The target is a PH domain-containing protein from Xanthomonas.

Target sequence: MEKPLIVTLEAAFAGLTFLPWFAWAHNSLNPTLILHADHVEYRVLRTRTRPYREIARVDYRKAWGTENVVLEFLGAKTTFIANTGLVRRTREAIALLQRQGCPLSARAQSLLLPRSP

Starting binder sequence: SNHIKTYPFKLGDDELILYIGDDNITKEEIKELIKILVKETAEDDDEKPENVTVDVIIDGKNITVTKHVKKKKQ

Predicted complex (target, then binder):
């Protein structure tokens, strides 16, 4: 039985797929991102779940002093943006999402590439 | 990249923060973005009321934005 990955977050935001520089968050709610065996669980305002097949794209965004995993969903214009605060946490989450078959943006794929002298 | 601007706003009883990474955005553009955000979040949550009022503070001035939200599917 595979254990879920509970991704440590500094913050989470809701955004819009077509406006990557625009987001909003709740002032006081604790955000969550948990990668289960067959679905993702996440929260900005209300806890939501989606099977991995409903993730249209996983992106990596380093902006505003943050290290973010971005989830875009099939049939939805809103996005989930998880600031992990550490590139290591972001890489770990993206690598697991890739193993679950989620499509990655070029930026997300680049984050997984090994750096070797 | 550049600095982010933050604007506290209220949606009903929820105290929220708007984050904008565009240095050249105008007050009118922010109002339009809030209308879009309200519409798109209402589509993800069928429990939202039809008329949504948002209060946002821009440059120390309270701006009220009202959006009529139609349920896109039933």
């Amino acid at each position: 039985m595979e254990k879920p990955l509970i991704v440590t977050l500094e913050a989470a935001f809701a955004g819009l797929t077509f406006l990557p520089w625009f987001a909003w968050a709740h002032n006081s709610l604790n955000p969550t991102l948990i990668l289960h065996a067959d679905h993702v669980e996440y929260r900005v305002l209300r806890t939501r779940t989606r099977p991995y097949r409903e993730i249209a794209r996983v992106d990596y965004r380093k902006a505003w002093g943050t290290e973010n995993v971005v989830l875009e969903f099939l049939g939805a214009k809103t996005t989930f943006i998880a600031n992990t605060g550490l590139v290591r946490r972001t890489r770990e989450a993206i690598a697991l999402l890739q193993r679950q078959g989620c499509p990655l943006s070029a930026r997300a794929q680049s984050l997984l590439l090994p750096r070797s002298p | 990249s550049n600095h982010i601007k933050t604007y506290p706003f209220k949606l009903g009883d929820d105290e929220l923060i708007l984050y904008i990474g565009d240095d050249n955005i105008t007050k009118e553009e922010i109002k339009e973005l809030i209308k879009i955000l309200v519409k798109e979040t209402a589509e993800d949550d069928d429990e939202k009321p039809e008329n949504v009022t948002v209060d946002v503070i821009i440059d120390g001035k309270n701006i009220t934005v009202t959006k009529h939200v139609k349920k896109k599917k039933q």

All structures and effects on binding described here are computed by a structure prediction model, and none was measured in a laboratory.

## Variant 1: I17T

What does I17T do in the binder's second strand?

Prediction: The variant scores above the starting design. Threonine keeps the backbone hydrogen bond to target A25 and adds hydrogen bonding to target N27. Its hydroxyl probably suits this polar neighbour, while its branched shape still favors a strand. I17T is carried forward.

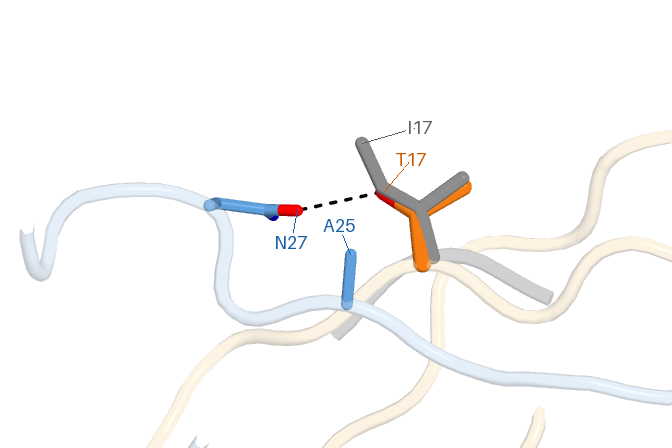
I17T beside target A25 and N27, with the old side chain gray, the new one orange and target residues blue. Here and below, any dashes link polar atoms that lie close in one sampled model; the description keeps to bonds found in a majority of the models.

## Variant 2: L18E and G21E

What if L18E and G21E put glutamates in that strand and the following loop?

Prediction: The modelled interface deteriorates severely, and the binder can no longer be placed reliably. Previously, binder L18 lay against target F22, and binder G21 paired its backbone with target W21. Charge probably suits this aromatic patch poorly, though either swap could be responsible.

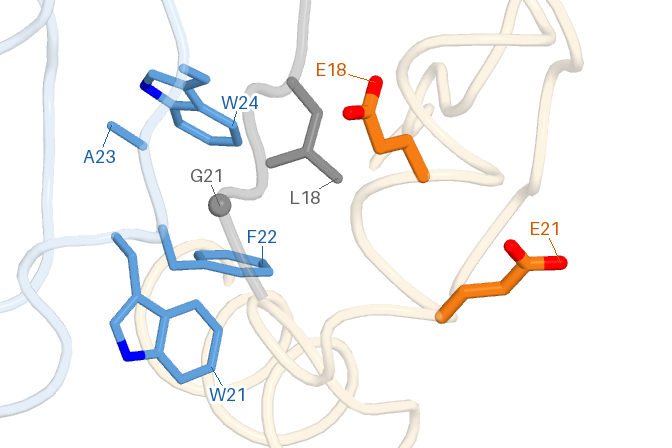
L18E and G21E, laid onto the earlier design's pose, near target W21, F22, A23 and W24.

## Variant 3: D14E and E43L

How does the binder fare with D14E in the second strand and E43L in a loop?

Prediction: It scores far above the best design so far. Binder E14 retains its contacts with target H26 and L45 and adds a salt bridge to target R46, perhaps through its longer reach. Binder position 43, formerly just grazing target R48, now makes a backbone hydrogen bond to it. Either swap may drive the gain, and both are kept.

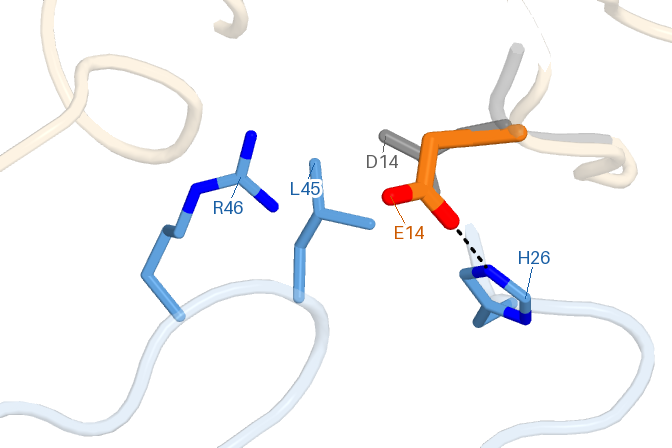
D14E with target H26, L45 and R46.

## Variant 4: D22V

What follows when D22V makes a binder loop more hydrophobic?

Prediction: The swap is predicted to destabilize the complex greatly. Valine touches target W21 as aspartate did, but binder I25 and I30 lose contact with target F22. Aspartate may support a loop shape that positions those residues, and it stays.

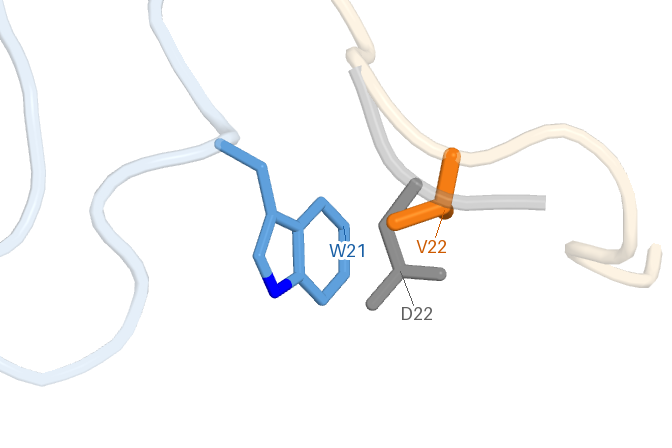
D22V next to target W21.

## Variant 5: I4L and I36K

What comes of pairing I4L, near the binder's amino terminus, with I36K in its helix?

Prediction: This variant scores far below the best design so far. Binder position 4 still touches target W64, while position 36 shifts from target K77 to F18. Repulsion between the lysines is plausible, but the swaps are not tested separately. Neither is kept.

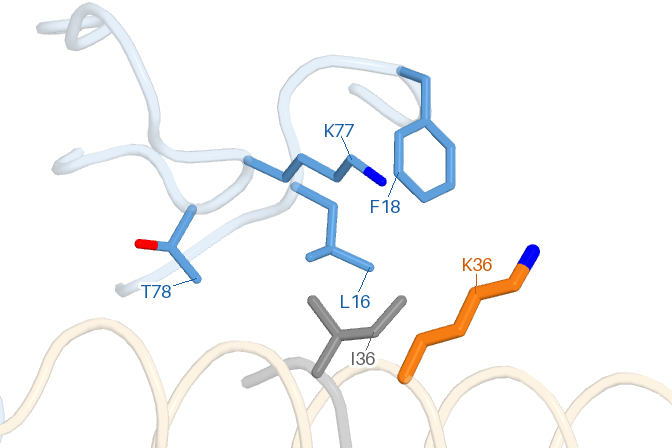
I36K among target L16, F18, K77 and T78.

## Variant 6: D22W

How does a large aromatic side chain, D22W, behave in the loop after the binder's second strand?

Prediction: The modelled interface deteriorates sharply. Tryptophan spreads over target L19, W21 and F22, where aspartate touched only W21, and binder I30 loses target F22. Since valine also fares badly, this loop appears to prefer its small, charged residue to extra hydrophobic contact.

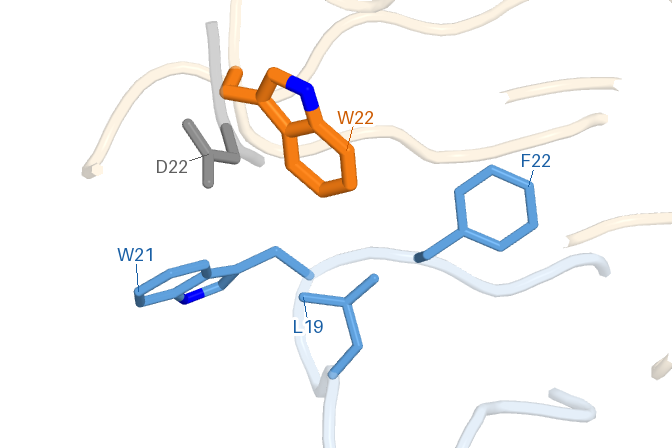
D22W with target L19, W21 and F22.

## Variant 7: E14D and L33N

What happens when E14D restores the strand's aspartate and L33N puts a polar residue in the binder's helix?

Prediction: The modelled interface improves. Binder D14 loses target L45 but keeps the hydrogen bond to target H26 and the salt bridge to R46, so that bridge does not require glutamate. Binder N33 stays against target L16 and F22 and gives up F18. These contacts do not readily explain the gain. Both swaps are carried forward.

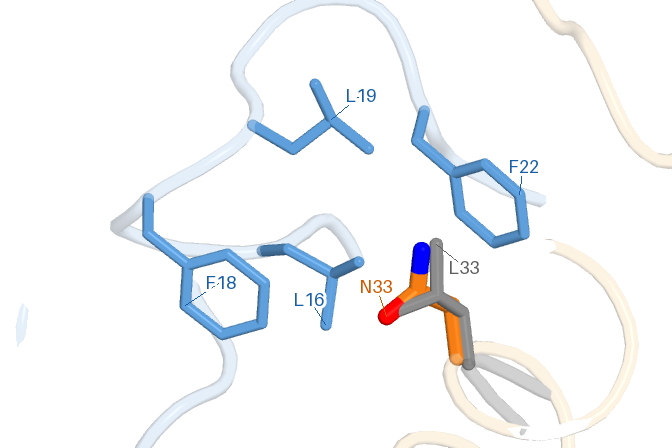
L33N near target L16, F18, L19 and F22.

## Variant 8: E15Y and D44E

Do E15Y in the binder's second strand and D44E in the loop after its helix make a difference?

Prediction: The variant scores about level with the best design so far and is not adopted. Binder Y15 preserves the backbone pairing with target N27, which needs no particular side chain. Binder E44 keeps the negative charge and the salt bridge to target R46.

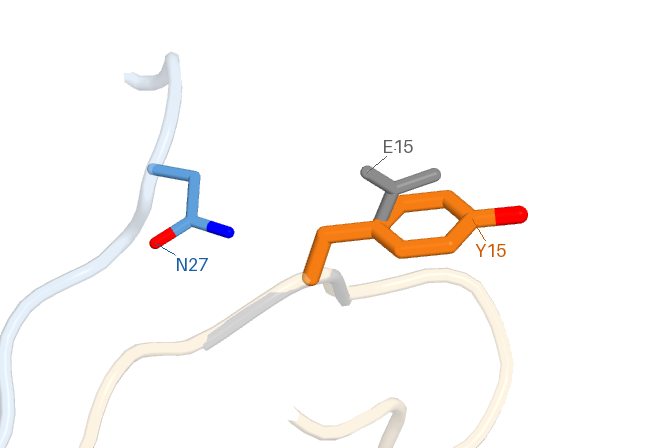
E15Y beside target N27.

## Variant 9: L16I and D44Q

What about L16I in the binder's strand, together with D44Q in the loop?

Prediction: The modelled interface is about as good as before, and neither swap is kept. Binder I16 holds on to target W24 and L45 but loses H26. Binder Q44 touches target R46 without a salt bridge, a loss perhaps offset by a new backbone hydrogen bond from binder A42 to that arginine.

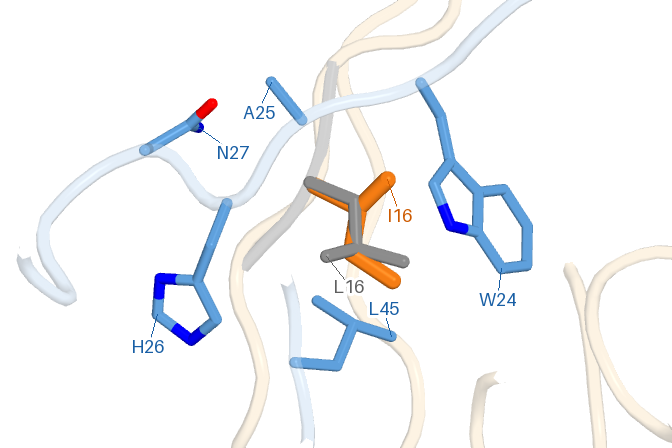
L16I with target W24, H26 and L45.

## Variant 10: L16F and D44G

How do the same binder positions respond to L16F and D44G?

Prediction: The pair scores below the best design so far. Phenylalanine adds target A25 to leucine's contacts, but glycine gives up the salt bridge to target R46, and binder D14 loses its own bridge to that arginine too. The lost charge pairing may outweigh the added packing.

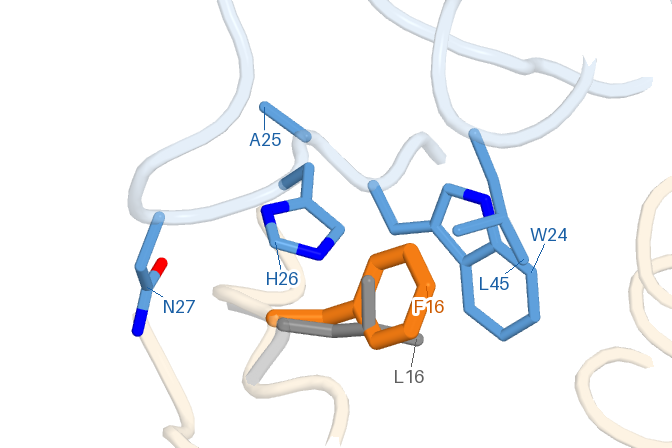
L16F with target W24, A25, H26 and L45.

## Variant 11: L16W

What does L16W do on its own in the binder's strand?

Prediction: It is predicted to destabilize the complex greatly. Tryptophan keeps leucine's partners and also reaches target A25 and V44, yet the salt bridge from binder D14 to target R46 disappears again. A bulky ring here may push neighbouring contacts out of alignment, and leucine stays.

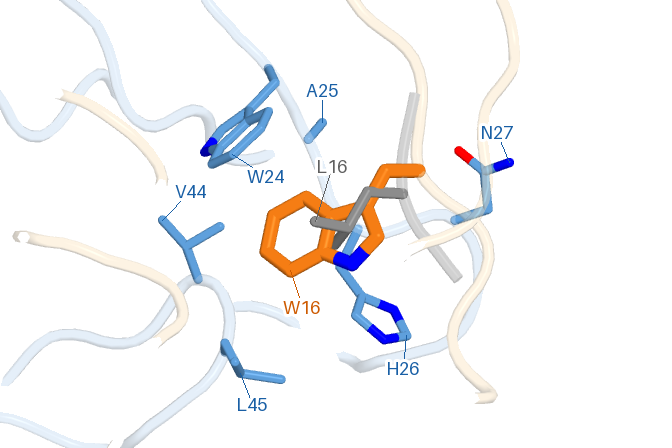
L16W among target W24, A25, H26, V44 and L45.

## Variant 12: Y19V and L37I

What is the effect of Y19V in the binder's strand with L37I in its helix?

Prediction: The modelled interface deteriorates markedly. Binder V19 retains target F13 and the backbone bond to A23, and adds W64. Binder I37 keeps target F22 and W24 but loses A14, G15 and T78. Isoleucine branches closer to the backbone and may fill this site less well, though Y19V could contribute.

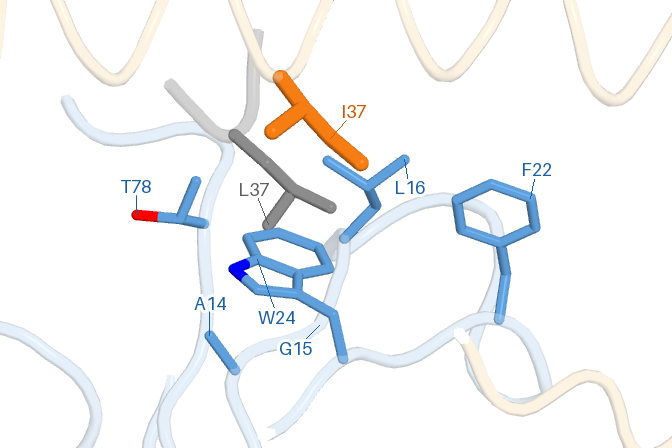
L37I with target A14, G15, F22, W24 and T78.

## Variant 13: V38L and E40D

How does the binder's helix take the conservative swaps V38L and E40D?

Prediction: The result scores far below the best design so far. Binder position 38 still meets target W24. Binder D40 keeps a hydrogen bond to target T78 and gains a backbone bond to R48, but loses glutamate's packing against A76 and K77 and its bonds to the target backbone. Aspartate may simply be too short, although the swaps are not separated.

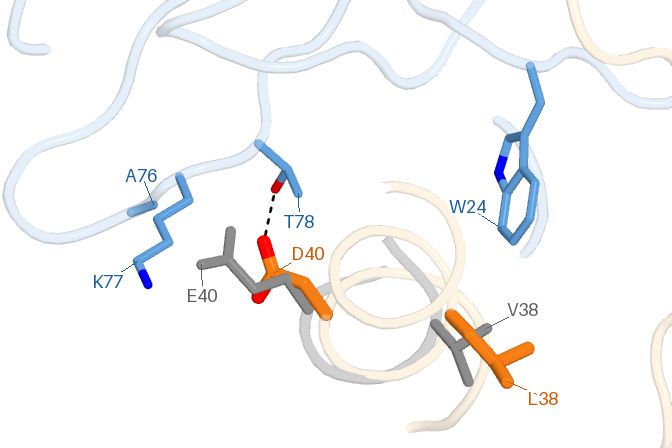
E40D and V38L near target W24, A76, K77 and T78.

## Variant 14: E15D and L16Y

What if neighbouring binder strand positions change through E15D and L16Y?

Prediction: Together they are predicted to destabilize the complex strongly. Binder D15 keeps its pairing with target N27, while Y16 retains target W24 and H26 but loses L45. As with the other aromatic residues at position 16, the bridge from binder D14 to target R46 is lost, suggesting a shared problem of fit.

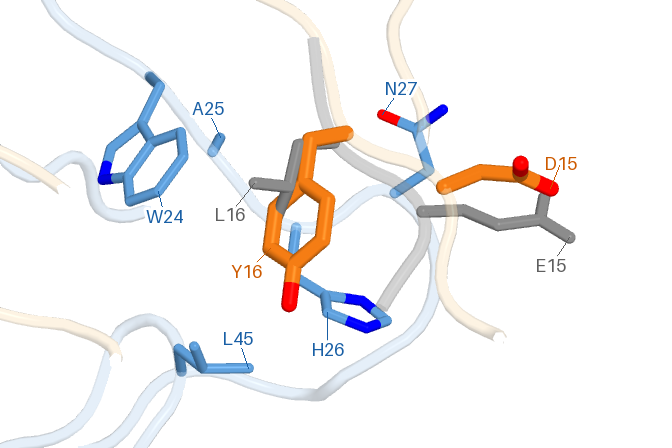
L16Y and E15D with target W24, H26, N27 and L45.

## Variant 15: I20F and L37V

Where do I20F in the strand and L37V in the helix leave the binder?

Prediction: It scores far below the best design so far, and its position on the target becomes uncertain. Both original residues rested against target F22, with binder L37 also reaching target A14, G15, W24 and T78. Enlarging one and shrinking the other may spoil this hydrophobic fit.

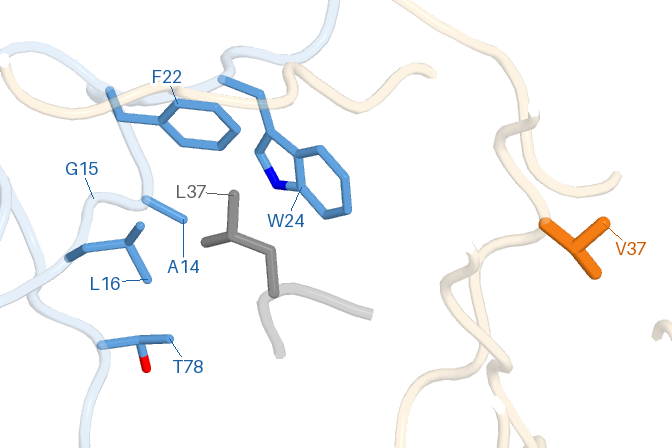
L37V, laid onto the earlier design's pose, near target A14, G15, F22, W24 and T78.

## Variant 16: Y19F and N33H

What changes with Y19F in the binder's strand and N33H in its helix?

Prediction: Predicted binding is essentially unchanged, and neither swap is adopted. Binder F19 keeps the contact with target F13 and the backbone bond to A23, so tyrosine's hydroxyl seems dispensable. Binder H33 adds target F18 to L16 and F22 without evident benefit.

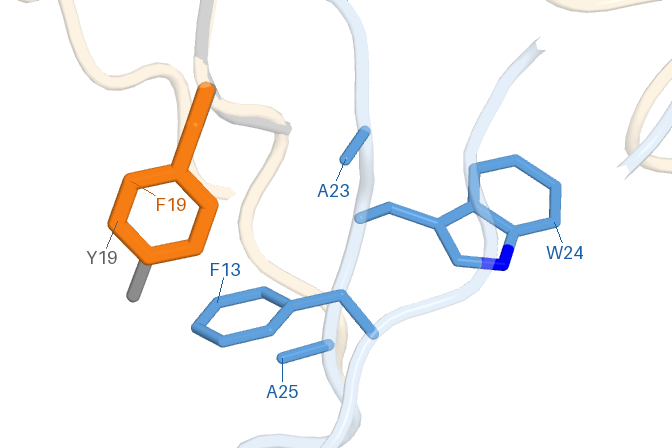
Y19F beside target F13, A23, W24 and A25.

## Variant 17: I34M and A42Q

How do I34M in the binder's helix and A42Q just beyond it fare?

Prediction: The modelled interface deteriorates substantially. Both positions previously only skimmed the target. Now methionine meets target F22 and W24, and glutamine hydrogen bonds to target R48. However, binder L43 loses its bond to that arginine, and binder T41 loses target A14 and T78. The new contacts may displace more useful ones.

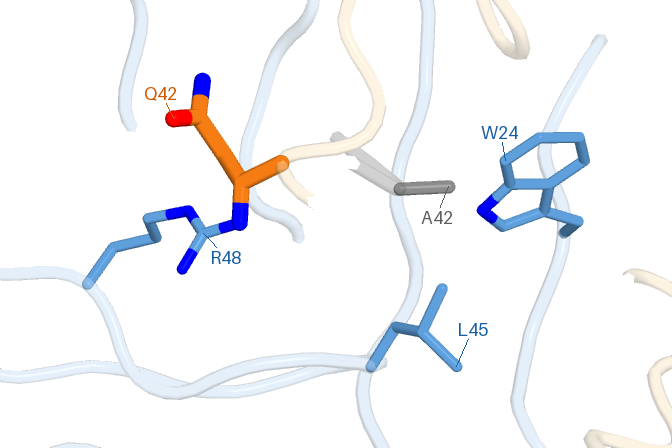
A42Q with target W24, L45 and R48.

## Variant 18: I30L and N33V

What do I30L and N33V do in the binder's helix?

Prediction: This variant scores below the best design so far. Binder position 30 still touches target F22, and V33 adds target F18 to asparagine's contacts. The contacts offer no clear cause, though a preference for polar residues at binder position 33 would fit the variants tried there.

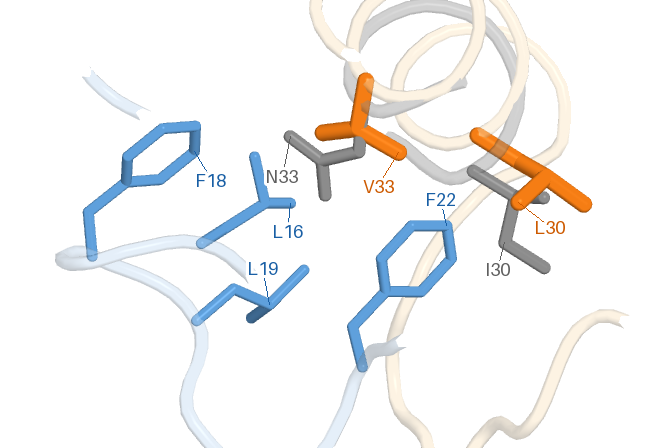
N33V and I30L near target L16, F18, L19 and F22.

## The resulting design

Variant 7 is the best design overall, differing from the start by I17T, L33N and E43L. It scores far above the starting design, and its interface is predicted with confidence.

Final binder sequence: SNHIKTYPFKLGDDELTLYIGDDNITKEEIKENIKILVKETALDDDEKPENVTVDVIIDGKNITVTKHVKKKKQ

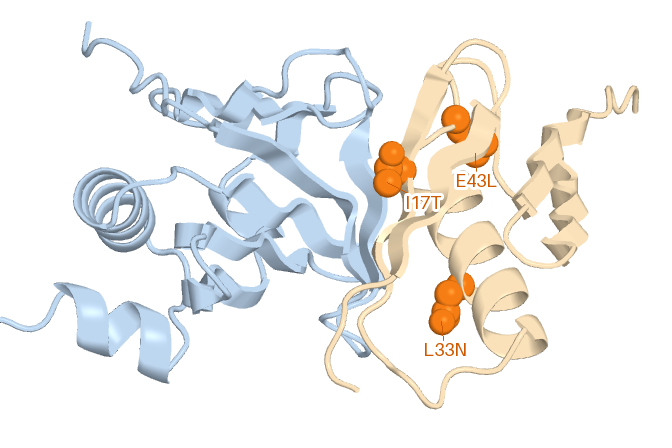
The final complex, with the target pale blue, the binder pale orange and side chains that differ from the start as orange spheres.

The predictions favor a binder that pairs its backbone at positions 15, 17, 19 and 21 with target N27, A25, A23 and W21. Threonine at binder position 17 adds hydrogen bonding, the only gain traced to a single swap. Aliphatic binder residues L16, L18, I20 and L37 cover target F22 and W24. Around them, the favored design has a long acidic side chain at 40 for target K77 and T78, an acid at 14 for target R46, and leucine at 43, whose backbone bonds to target R48. A polar residue appears to suit binder position 33.

The predictions disfavor hydrophobic replacements for binder D22 and aromatic rings at binder position 16. Paired swaps also argue, less directly, against glutamates at 18 and 21, lysine at 36, isoleucine or valine at 37, and a shorter acid at 40. Against this target, preserving the existing fit appears to matter more than adding contacts.